# Reading an antibody interface on Pcc1

The starting design is an antibody Fv modelled against Pcc1, a subunit of the KEOPS complex, from Halobacteriales. Its heavy chain rests mainly on a target helix, while its light chain reaches neighbouring loops and strands.

Target sequence: MSRPHAATLVFDYADSTAARLVAASVEQELDDIEGDRTHATLTRSEASIEVRVTADDLTALRAGMNTWFSLVEVAESVAEV

Starting design: VH: EVQLQESGPSLVKPSQTLSLTCSVTGVSRKNYLVNWIRKFPGNKFEYMGYIVNSGSTDYNPSLKSRISFTRDTSKNQFYLKLNSVTTEDTATYYCAIDDLPIWGAGTTVTVSS VL: DVVMTQSPVSLPVSLGDQASISCRSSQSLLYSNGDSFLHWFLQKPGQSPKLLIYKASNRESGVPDRFSGSGSGTDFTFKISRVEAEDLGVYFCFQDLHDPITFGGGTKLEIK

The two are predicted to dock like this:
């Protein structure tokens, strides 16, 4: 882990197609959102996605988590899940 | 009503590239998946992977070195390329939407000298 | 890969009989929300696969109520309460919880 603070956000869906569609939408936005104090990675498995956020400090971590929650909500809306 | 139709050559020689087209009509959703599946002689199905209509792809690891999916969203067409085919790639190839409720009728491809 | 094992391979029946087909997976298909990601479809010669049952027990729209599915986790059963001539063909199970999607070997429903 390159940063000392980390959190994992898990999003569960009703079917595997929903997870695949949300993951594809989130991946398109990854490069646009990362700041110089946070980093995030996306993993998809089963009918779930995980966003692992790492940050330089707790304030940056909390802000990063809130940003990624909002991004995933938008992706869910686009995927109609 | 959603419909899918596969098309392409029925005969391909070993070592060549197999190219297939899936034409999709009747989808009103902004985003959807097109899956590729093949059925070998003897009723054995193999999932090949998917392409999202926005272009993202995911491949079965067993095929990842030889396969690619692309699409043309203006034509609602999705393409499969499978490189370096052998007789073991002889199968009926299908495309199907999302979680597989609707499939095309399939197109049979024979790989033979 | 998750191995899907169907039995029997061939199921000879008389019209009006009940038919029962088993599907077993090498890993649990039970998801955290309580659903099992096991599905059933029929393929008749020269036709597109037709989805019949999704998530173990739910009939797809337009599928007659003589078709049913049950089971959870690793053991699943598909039943036809009274076989009709239009039901003949090869039945398959498949799972889409674990990557890649994998399929059973099929059960051919045929007349004695």
């Amino acid at each position: 882990m390159s940063r000392p603070h980390a959190a994992t956000l898990v999003f569960d869906y009703a079917d595997s197609t929903a997870a695949r569609l949300v993951a594809a939408s989130v991946e398109q936005e990854l490069d646009d959102i990362e700041g110089d104090r946070t980093h995030a990675t996306l993993t998809r498995s089963e009918a779930s996605i995980e966003v692992r956020v790492t940050a330089d400090d707790l304030t940056a971590l909390r802000a990063g988590m809130n940003t990624w929650f909002s991004l995933v909500e938008v992706a869910e809306s686009v995927a109609e899940v | 009503e959603v419909q899918l139709q596969e098309s392409g050559p029925s005969l391909v020689k070993p070592s060549q590239t197999l190219s297939l087209t899936c034409s999709v009509t009747g989808v009103s959703r902004k985003n959807y998946l097109v899956n590729w599946i093949r059925k070998f002689p003897g009723n054995k199905f193999e999932y090949m992977g998917y392409i999202v209509n926005s272009g993202s792809t995911d491949y079965n690891p067993s095929l990842k070195s030889r396969i690619s999916f692309t699409r043309d969203t203006s034509k609602n067409q999705f393409y499969l390329k499978l490189n370096s085919v052998t007789t073991e790639d002889t199968a009926t190839y299908y495309c199907a939407i999302d979680d597989l409720p609707i499939w095309g009728a399939g197109t049979t491809v024979t790989v033979s000298s | 890969d998750v191995v899907m094992t169907q039995s029997p391979v061939s199921l000879p029946v008389s019209l009006g009989d009940q038919a029962s087909i088993s599907c077993r997976s090498s890993q649990s298909l039970l998801y955290s929300n309580g659903d099992s990601f096991l599905h059933w479809f029929l393929q008749k010669p020269g036709q597109s696969p037709k989805l019949l049952i999704y998530k173990a027990s739910n009939r797809e729209s337009g599928v007659p109520d003589r078709f049913s599915g049950s089971g959870s986790g690793t053991d699943f059963t598909f039943k036809i309460s009274r076989v009709e001539a239009e039901d003949l063909g090869v039945y398959f199970c498949f799972q889409d919880l674990h990557d890649p999607i994998t399929f059973g070997g099929g059960t051919k429903l045929e007349i004695k």

Binder residues carry the prefix H: (heavy) or L: (light) and are numbered sequentially along each chain; target residues have no prefix. The helix presents Thr17, Arg20 and Leu21, with Asp15 just before it and Arg44 on a nearby strand.

Every structure and binding effect here is a computed estimate, not a measurement. Each step makes one replacement in the baseline, the best design so far.

## The light chain's polar contacts

Step 1. Is the L:Asp99→Tyr variant predicted to bind less well than the baseline?

Result: Yes, it is predicted to bind far less well. This CDR-L3 aspartate forms salt bridges with Arg20 and Arg44, whereas the tyrosine variant has no reliable pose. A bulky, neutral ring probably cannot replace a negative charge between arginines.

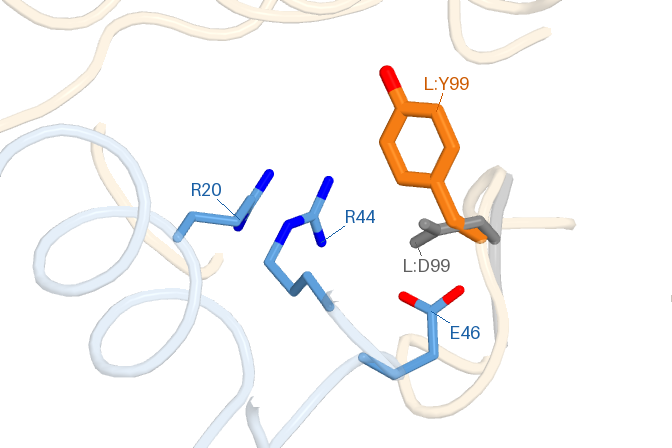
L:Asp99→Tyr near Arg20, Arg44 and Glu46, with the old side chain gray, the new one orange and target residues blue. The close-ups each come from a single predicted structure, whose polar contacts are dashed; the text follows the consensus of the predictions, so the two can differ.

Step 2. What happens to predicted affinity when L:Lys55→Met is introduced?

Result: Predicted affinity falls sharply. The lysine, in CDR-L2, hydrogen-bonds to the backbone of Ala14. Methionine has similar reach but no donor group, which may be why the modelled complex becomes uncertain.

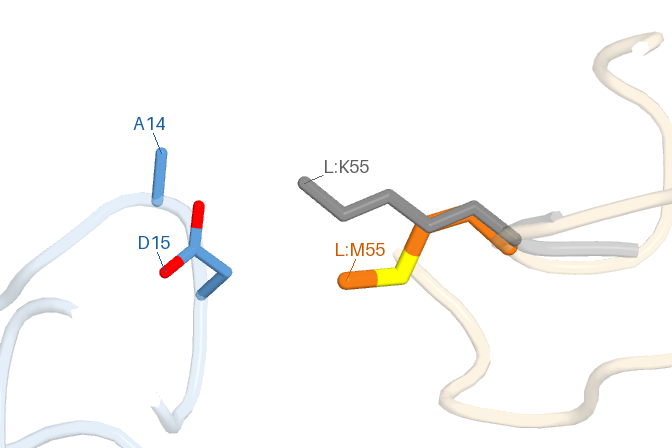
L:Lys55→Met near Ala14 and Asp15, overlaid on the baseline pose.

## Packing along the helix and adjoining loops

Step 3. Is H:Leu33→Ile an improvement or a regression?

Result: A large predicted regression. The CDR-H1 leucine nestles against Thr17, Arg20 and Leu21; with isoleucine, no convincing arrangement emerges. These side chains are equal in size but branch differently, suggesting that shape matters here.

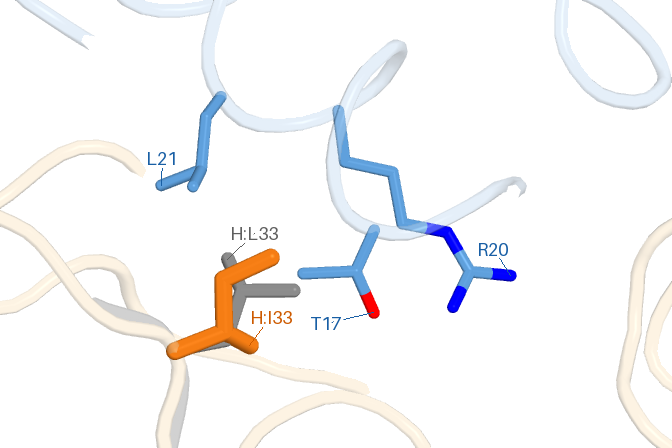
H:Leu33→Ile beside Thr17, Arg20 and Leu21.

Step 4. Should H:Leu33→Phe be expected to weaken binding?

Result: Yes, predicted binding is much weaker. Leucine's fit against the helix gives way to an uncertain pose. Phenylalanine is also hydrophobic, but its broad, rigid ring may not fit the space.

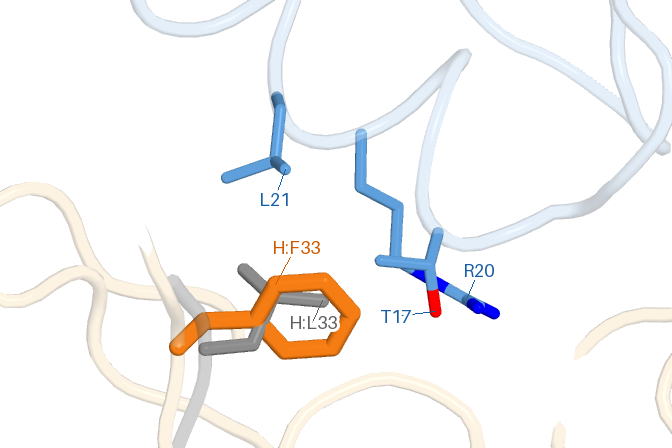
H:Leu33→Phe beside Thr17, Arg20 and Leu21, superimposed on the baseline pose.

Step 5. How does computed affinity respond to L:Phe37→Tyr?

Result: Computed affinity drops steeply. This CDR-L1 ring lies against Asp15 and Ala47, and adding a hydroxyl leaves no dependable placement. That group might crowd the target's loops or be buried without a partner.

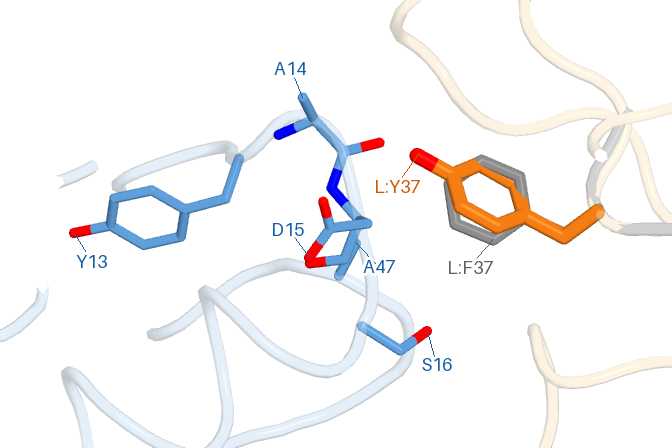
L:Phe37→Tyr near Tyr13, Ala14, Asp15, Ser16 and Ala47, laid onto the baseline pose.

Step 6. Does H:Tyr50→Thr move the design forward or back?

Result: Far back, in the prediction. The CDR-H2 tyrosine packs against Arg20, and aromatic rings make good surfaces for arginine to lie on. Threonine is probably too short to do this, and its variant cannot be placed with confidence.

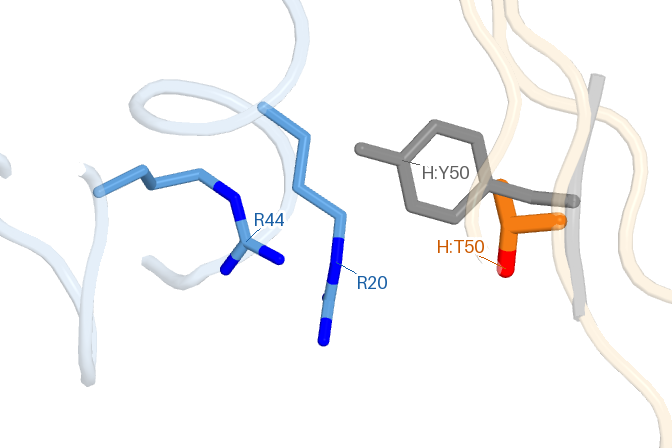
H:Tyr50→Thr near Arg20 and Arg44, overlaid on the baseline pose.

Step 7. Is poorer binding predicted for H:Tyr50→Arg?

Result: Yes, far poorer binding is predicted, with no trustworthy pose. Arginine has length, but it removes the ring beside Arg20 and likely brings repulsion to an already positive patch.

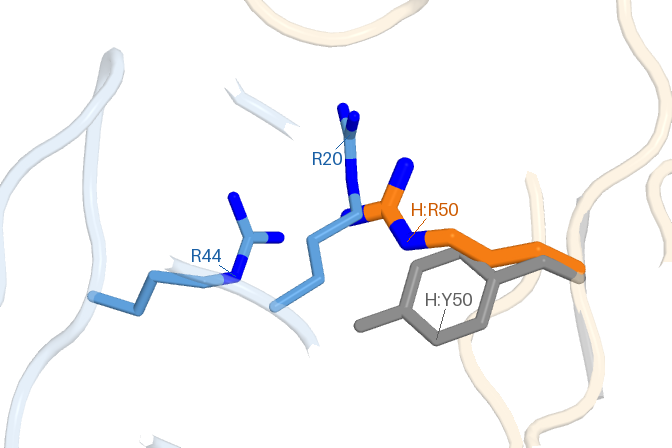
H:Tyr50→Arg near Arg20 and Arg44, superimposed on the baseline pose.

Step 8. What does H:Leu33→Val do to modelled affinity?

Result: Predicted affinity falls a long way, and the binding geometry becomes unclear. Valine may not reach across Thr17, Arg20 and Leu21. Smaller, larger and rebranched side chains all fare badly, pointing to a fit specific to leucine.

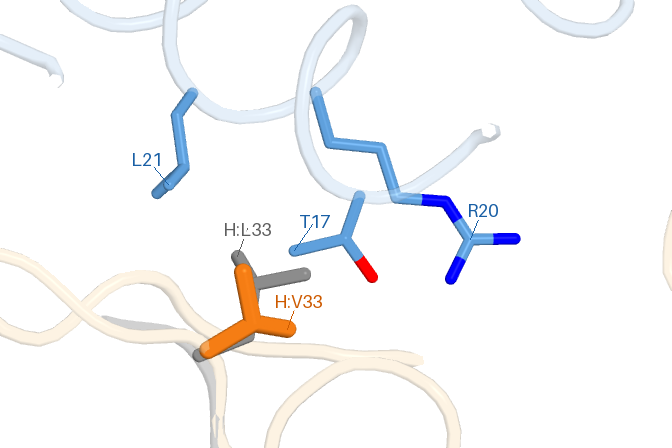
H:Leu33→Val beside Thr17, Arg20 and Leu21.

Step 9. For predicted binding, is H:Asp98→Asn a gain or a loss?

Result: A large predicted loss. This CDR-H3 aspartate touches Thr17 and hydrogen-bonds to it through its own backbone. Asparagine could in principle do both, yet its variant has no credible pose. The contacts do not explain why.

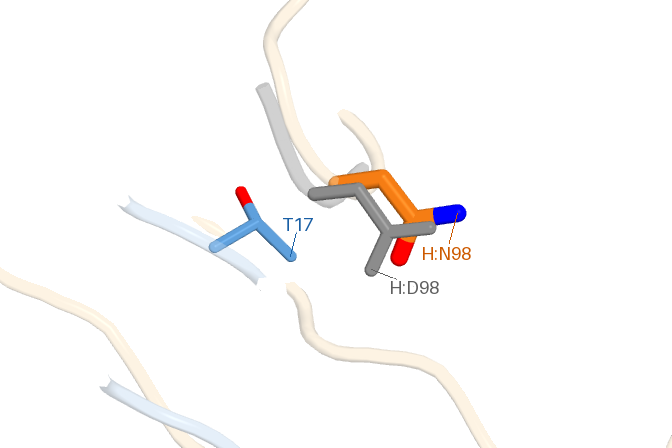
H:Asp98→Asn beside Thr17, laid onto the baseline pose.

Step 10. Is H:Tyr50→Ala expected to bind less well than the baseline?

Result: Yes, much less well, as modelled. Only a methyl group remains of the side chain that supported Arg20, and the pose is unresolved. All the replacements tried here remove the ring, so it is plausibly the important feature.

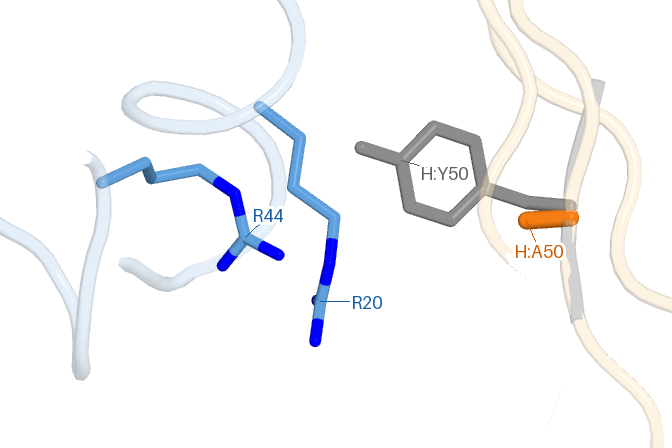
H:Tyr50→Ala near Arg20 and Arg44, overlaid on the baseline pose.

## Charges in the CDR3 loops

Step 11. What happens to predicted affinity with H:Asp99→Thr?

Result: Predicted affinity rises, and this variant becomes the baseline. The CDR-H3 aspartate sits close to the target's Asp15, a like charge. Threonine keeps the backbone hydrogen bond to Thr17 and packs against Asp15 and Thr17, so relieved repulsion and closer packing probably both help. Meanwhile, L:Asp96 bonds to Ser16 through its side chain instead of its backbone.

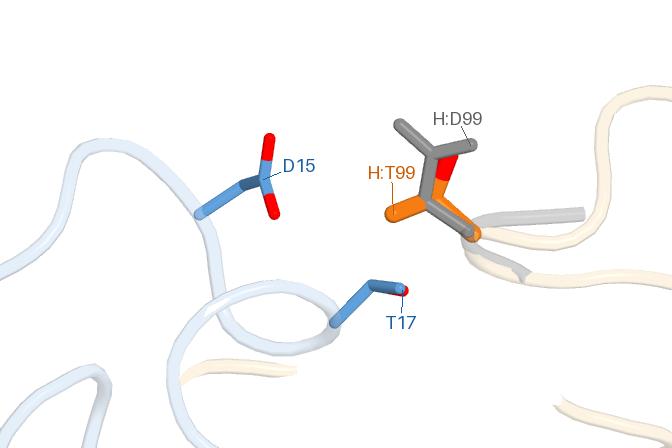
H:Asp99→Thr beside Asp15 and Thr17.

Step 12. Is L:Asp99→Glu an improvement or a regression?

Result: A predicted regression. Glutamate keeps the salt bridge with Arg44 but loses the one with Arg20. L:Tyr31 also loses its hydrogen bond to the Tyr13 backbone and its packing on Glu46. The charge is unchanged, so the extra length seems to spoil the geometry.

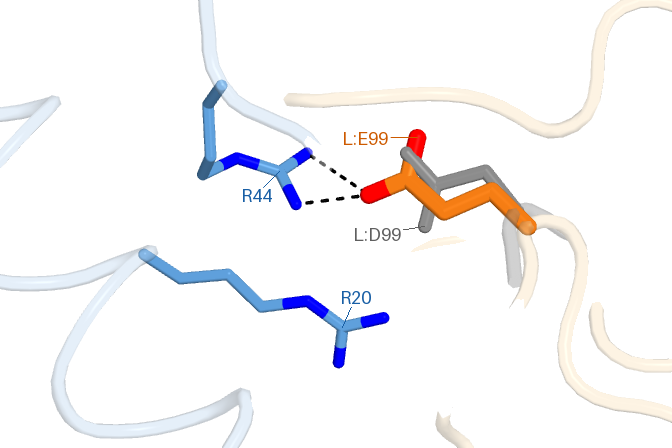
L:Asp99→Glu near Arg20 and Arg44.

## The rim around Leu21 and Ala24

Step 13. Is H:Asn31→Leu expected to weaken binding?

Result: No; better binding is predicted, and the replacement joins the baseline. In CDR-H1, asparagine hydrogen-bonds to the backbone of Val78. Leucine gives that up to pack against Leu21, Val78 and Ala79, and covering this nonpolar patch is apparently worth more. L:Asp96 also regains its backbone bond to Ser16.

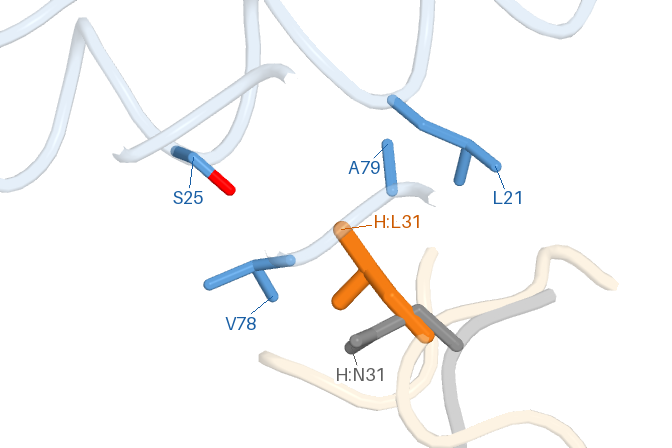
H:Asn31→Leu near Leu21, Ser25, Val78 and Ala79.

Step 14. How does computed affinity change with H:Leu31→Glu?

Result: Computed affinity falls. Glutamate still touches Val78 but loses Leu21 and Ala79. A carboxylate prefers water or a polar partner, and presumably suits this oily surface poorly.

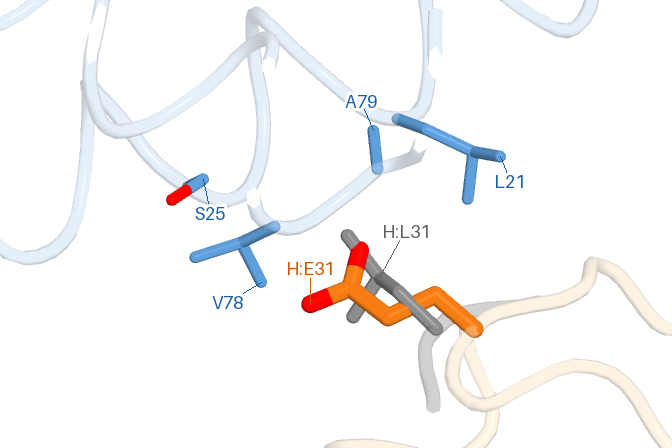
H:Leu31→Glu near Leu21, Ser25, Val78 and Ala79.

Step 15. Is H:Ser56→Phe a gain or a loss?

Result: A predicted gain, carried forward into the baseline. The CDR-H2 serine touches only Ala24, while phenylalanine keeps that contact and extends to Glu27. The ring likely helps by covering more of the helix.

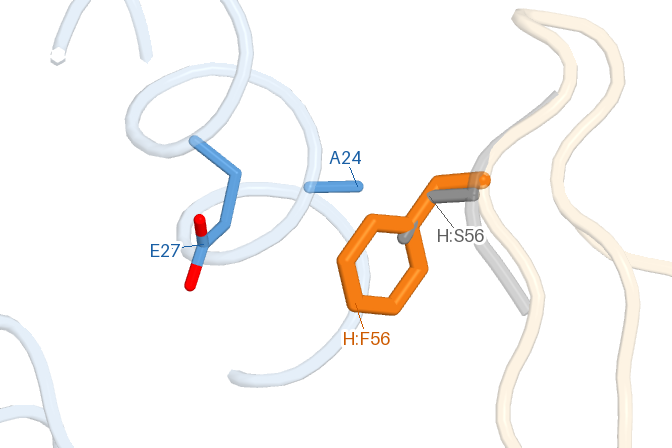
H:Ser56→Phe beside Ala24 and Glu27.

Step 16. Is the H:Leu31→Ile variant predicted to bind less well than the baseline?

Result: Yes, predicted binding is far weaker. Isoleucine still meets Leu21, Val78 and Ala79, but the pose shifts. L:Tyr31 loses its bond to the Tyr13 backbone, and L:His98 comes away from Glu46. Branching nearer the backbone may force an adjustment that carries across the interface.

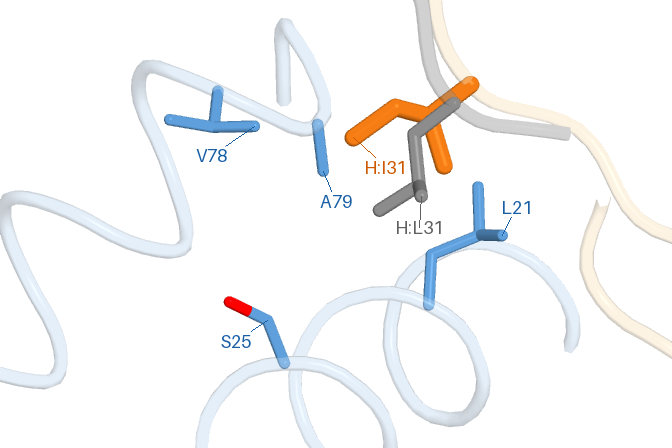
H:Leu31→Ile near Leu21, Ser25, Val78 and Ala79.

## What the target asks of a binder

The best design combines H:Asp99→Thr, H:Asn31→Leu and H:Ser56→Phe. It is predicted to bind far better than the start, with a confidently modelled interface.

Final design: VH: EVQLQESGPSLVKPSQTLSLTCSVTGVSRKLYLVNWIRKFPGNKFEYMGYIVNSGFTDYNPSLKSRISFTRDTSKNQFYLKLNSVTTEDTATYYCAIDTLPIWGAGTTVTVSS VL: DVVMTQSPVSLPVSLGDQASISCRSSQSLLYSNGDSFLHWFLQKPGQSPKLLIYKASNRESGVPDRFSGSGSGTDFTFKISRVEAEDLGVYFCFQDLHDPITFGGGTKLEIK

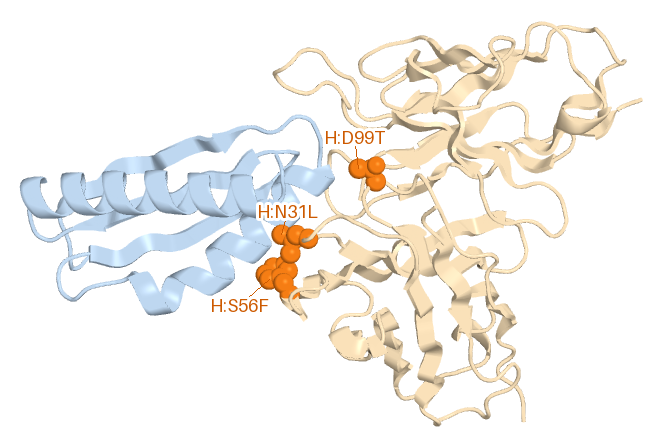
The whole final complex, with the target pale blue, the binder pale orange and side chains that differ from the start as orange spheres.

Along the helix, the predictions favor shape-matched packing: H:Leu33 against Thr17, Arg20 and Leu21, H:Tyr50 against Arg20, and H:Phe56 over Ala24 and Glu27. They also favor H:Leu31 on the nonpolar patch of Leu21, Val78 and Ala79, and L:Phe37 against Asp15 and Ala47.

Among polar contacts, they favor the short acidic L:Asp99 for Arg20 and Arg44, the donor L:Lys55 for the Ala14 backbone, and neutral H:Thr99 beside Asp15. H:Asp98 is best kept, for reasons that remain unclear. H:Asp58 pairs with Arg44 and L:Tyr31 bonds to the Tyr13 and Ala47 backbones, but neither is tested by replacement.

The predictions discourage like charges near Asp15 or the arginines, and an acid on the nonpolar patch. They also warn against assuming that similar residues are interchangeable: isoleucine for leucine, tyrosine for phenylalanine, and glutamate or asparagine for aspartate all lower modelled binding where tried.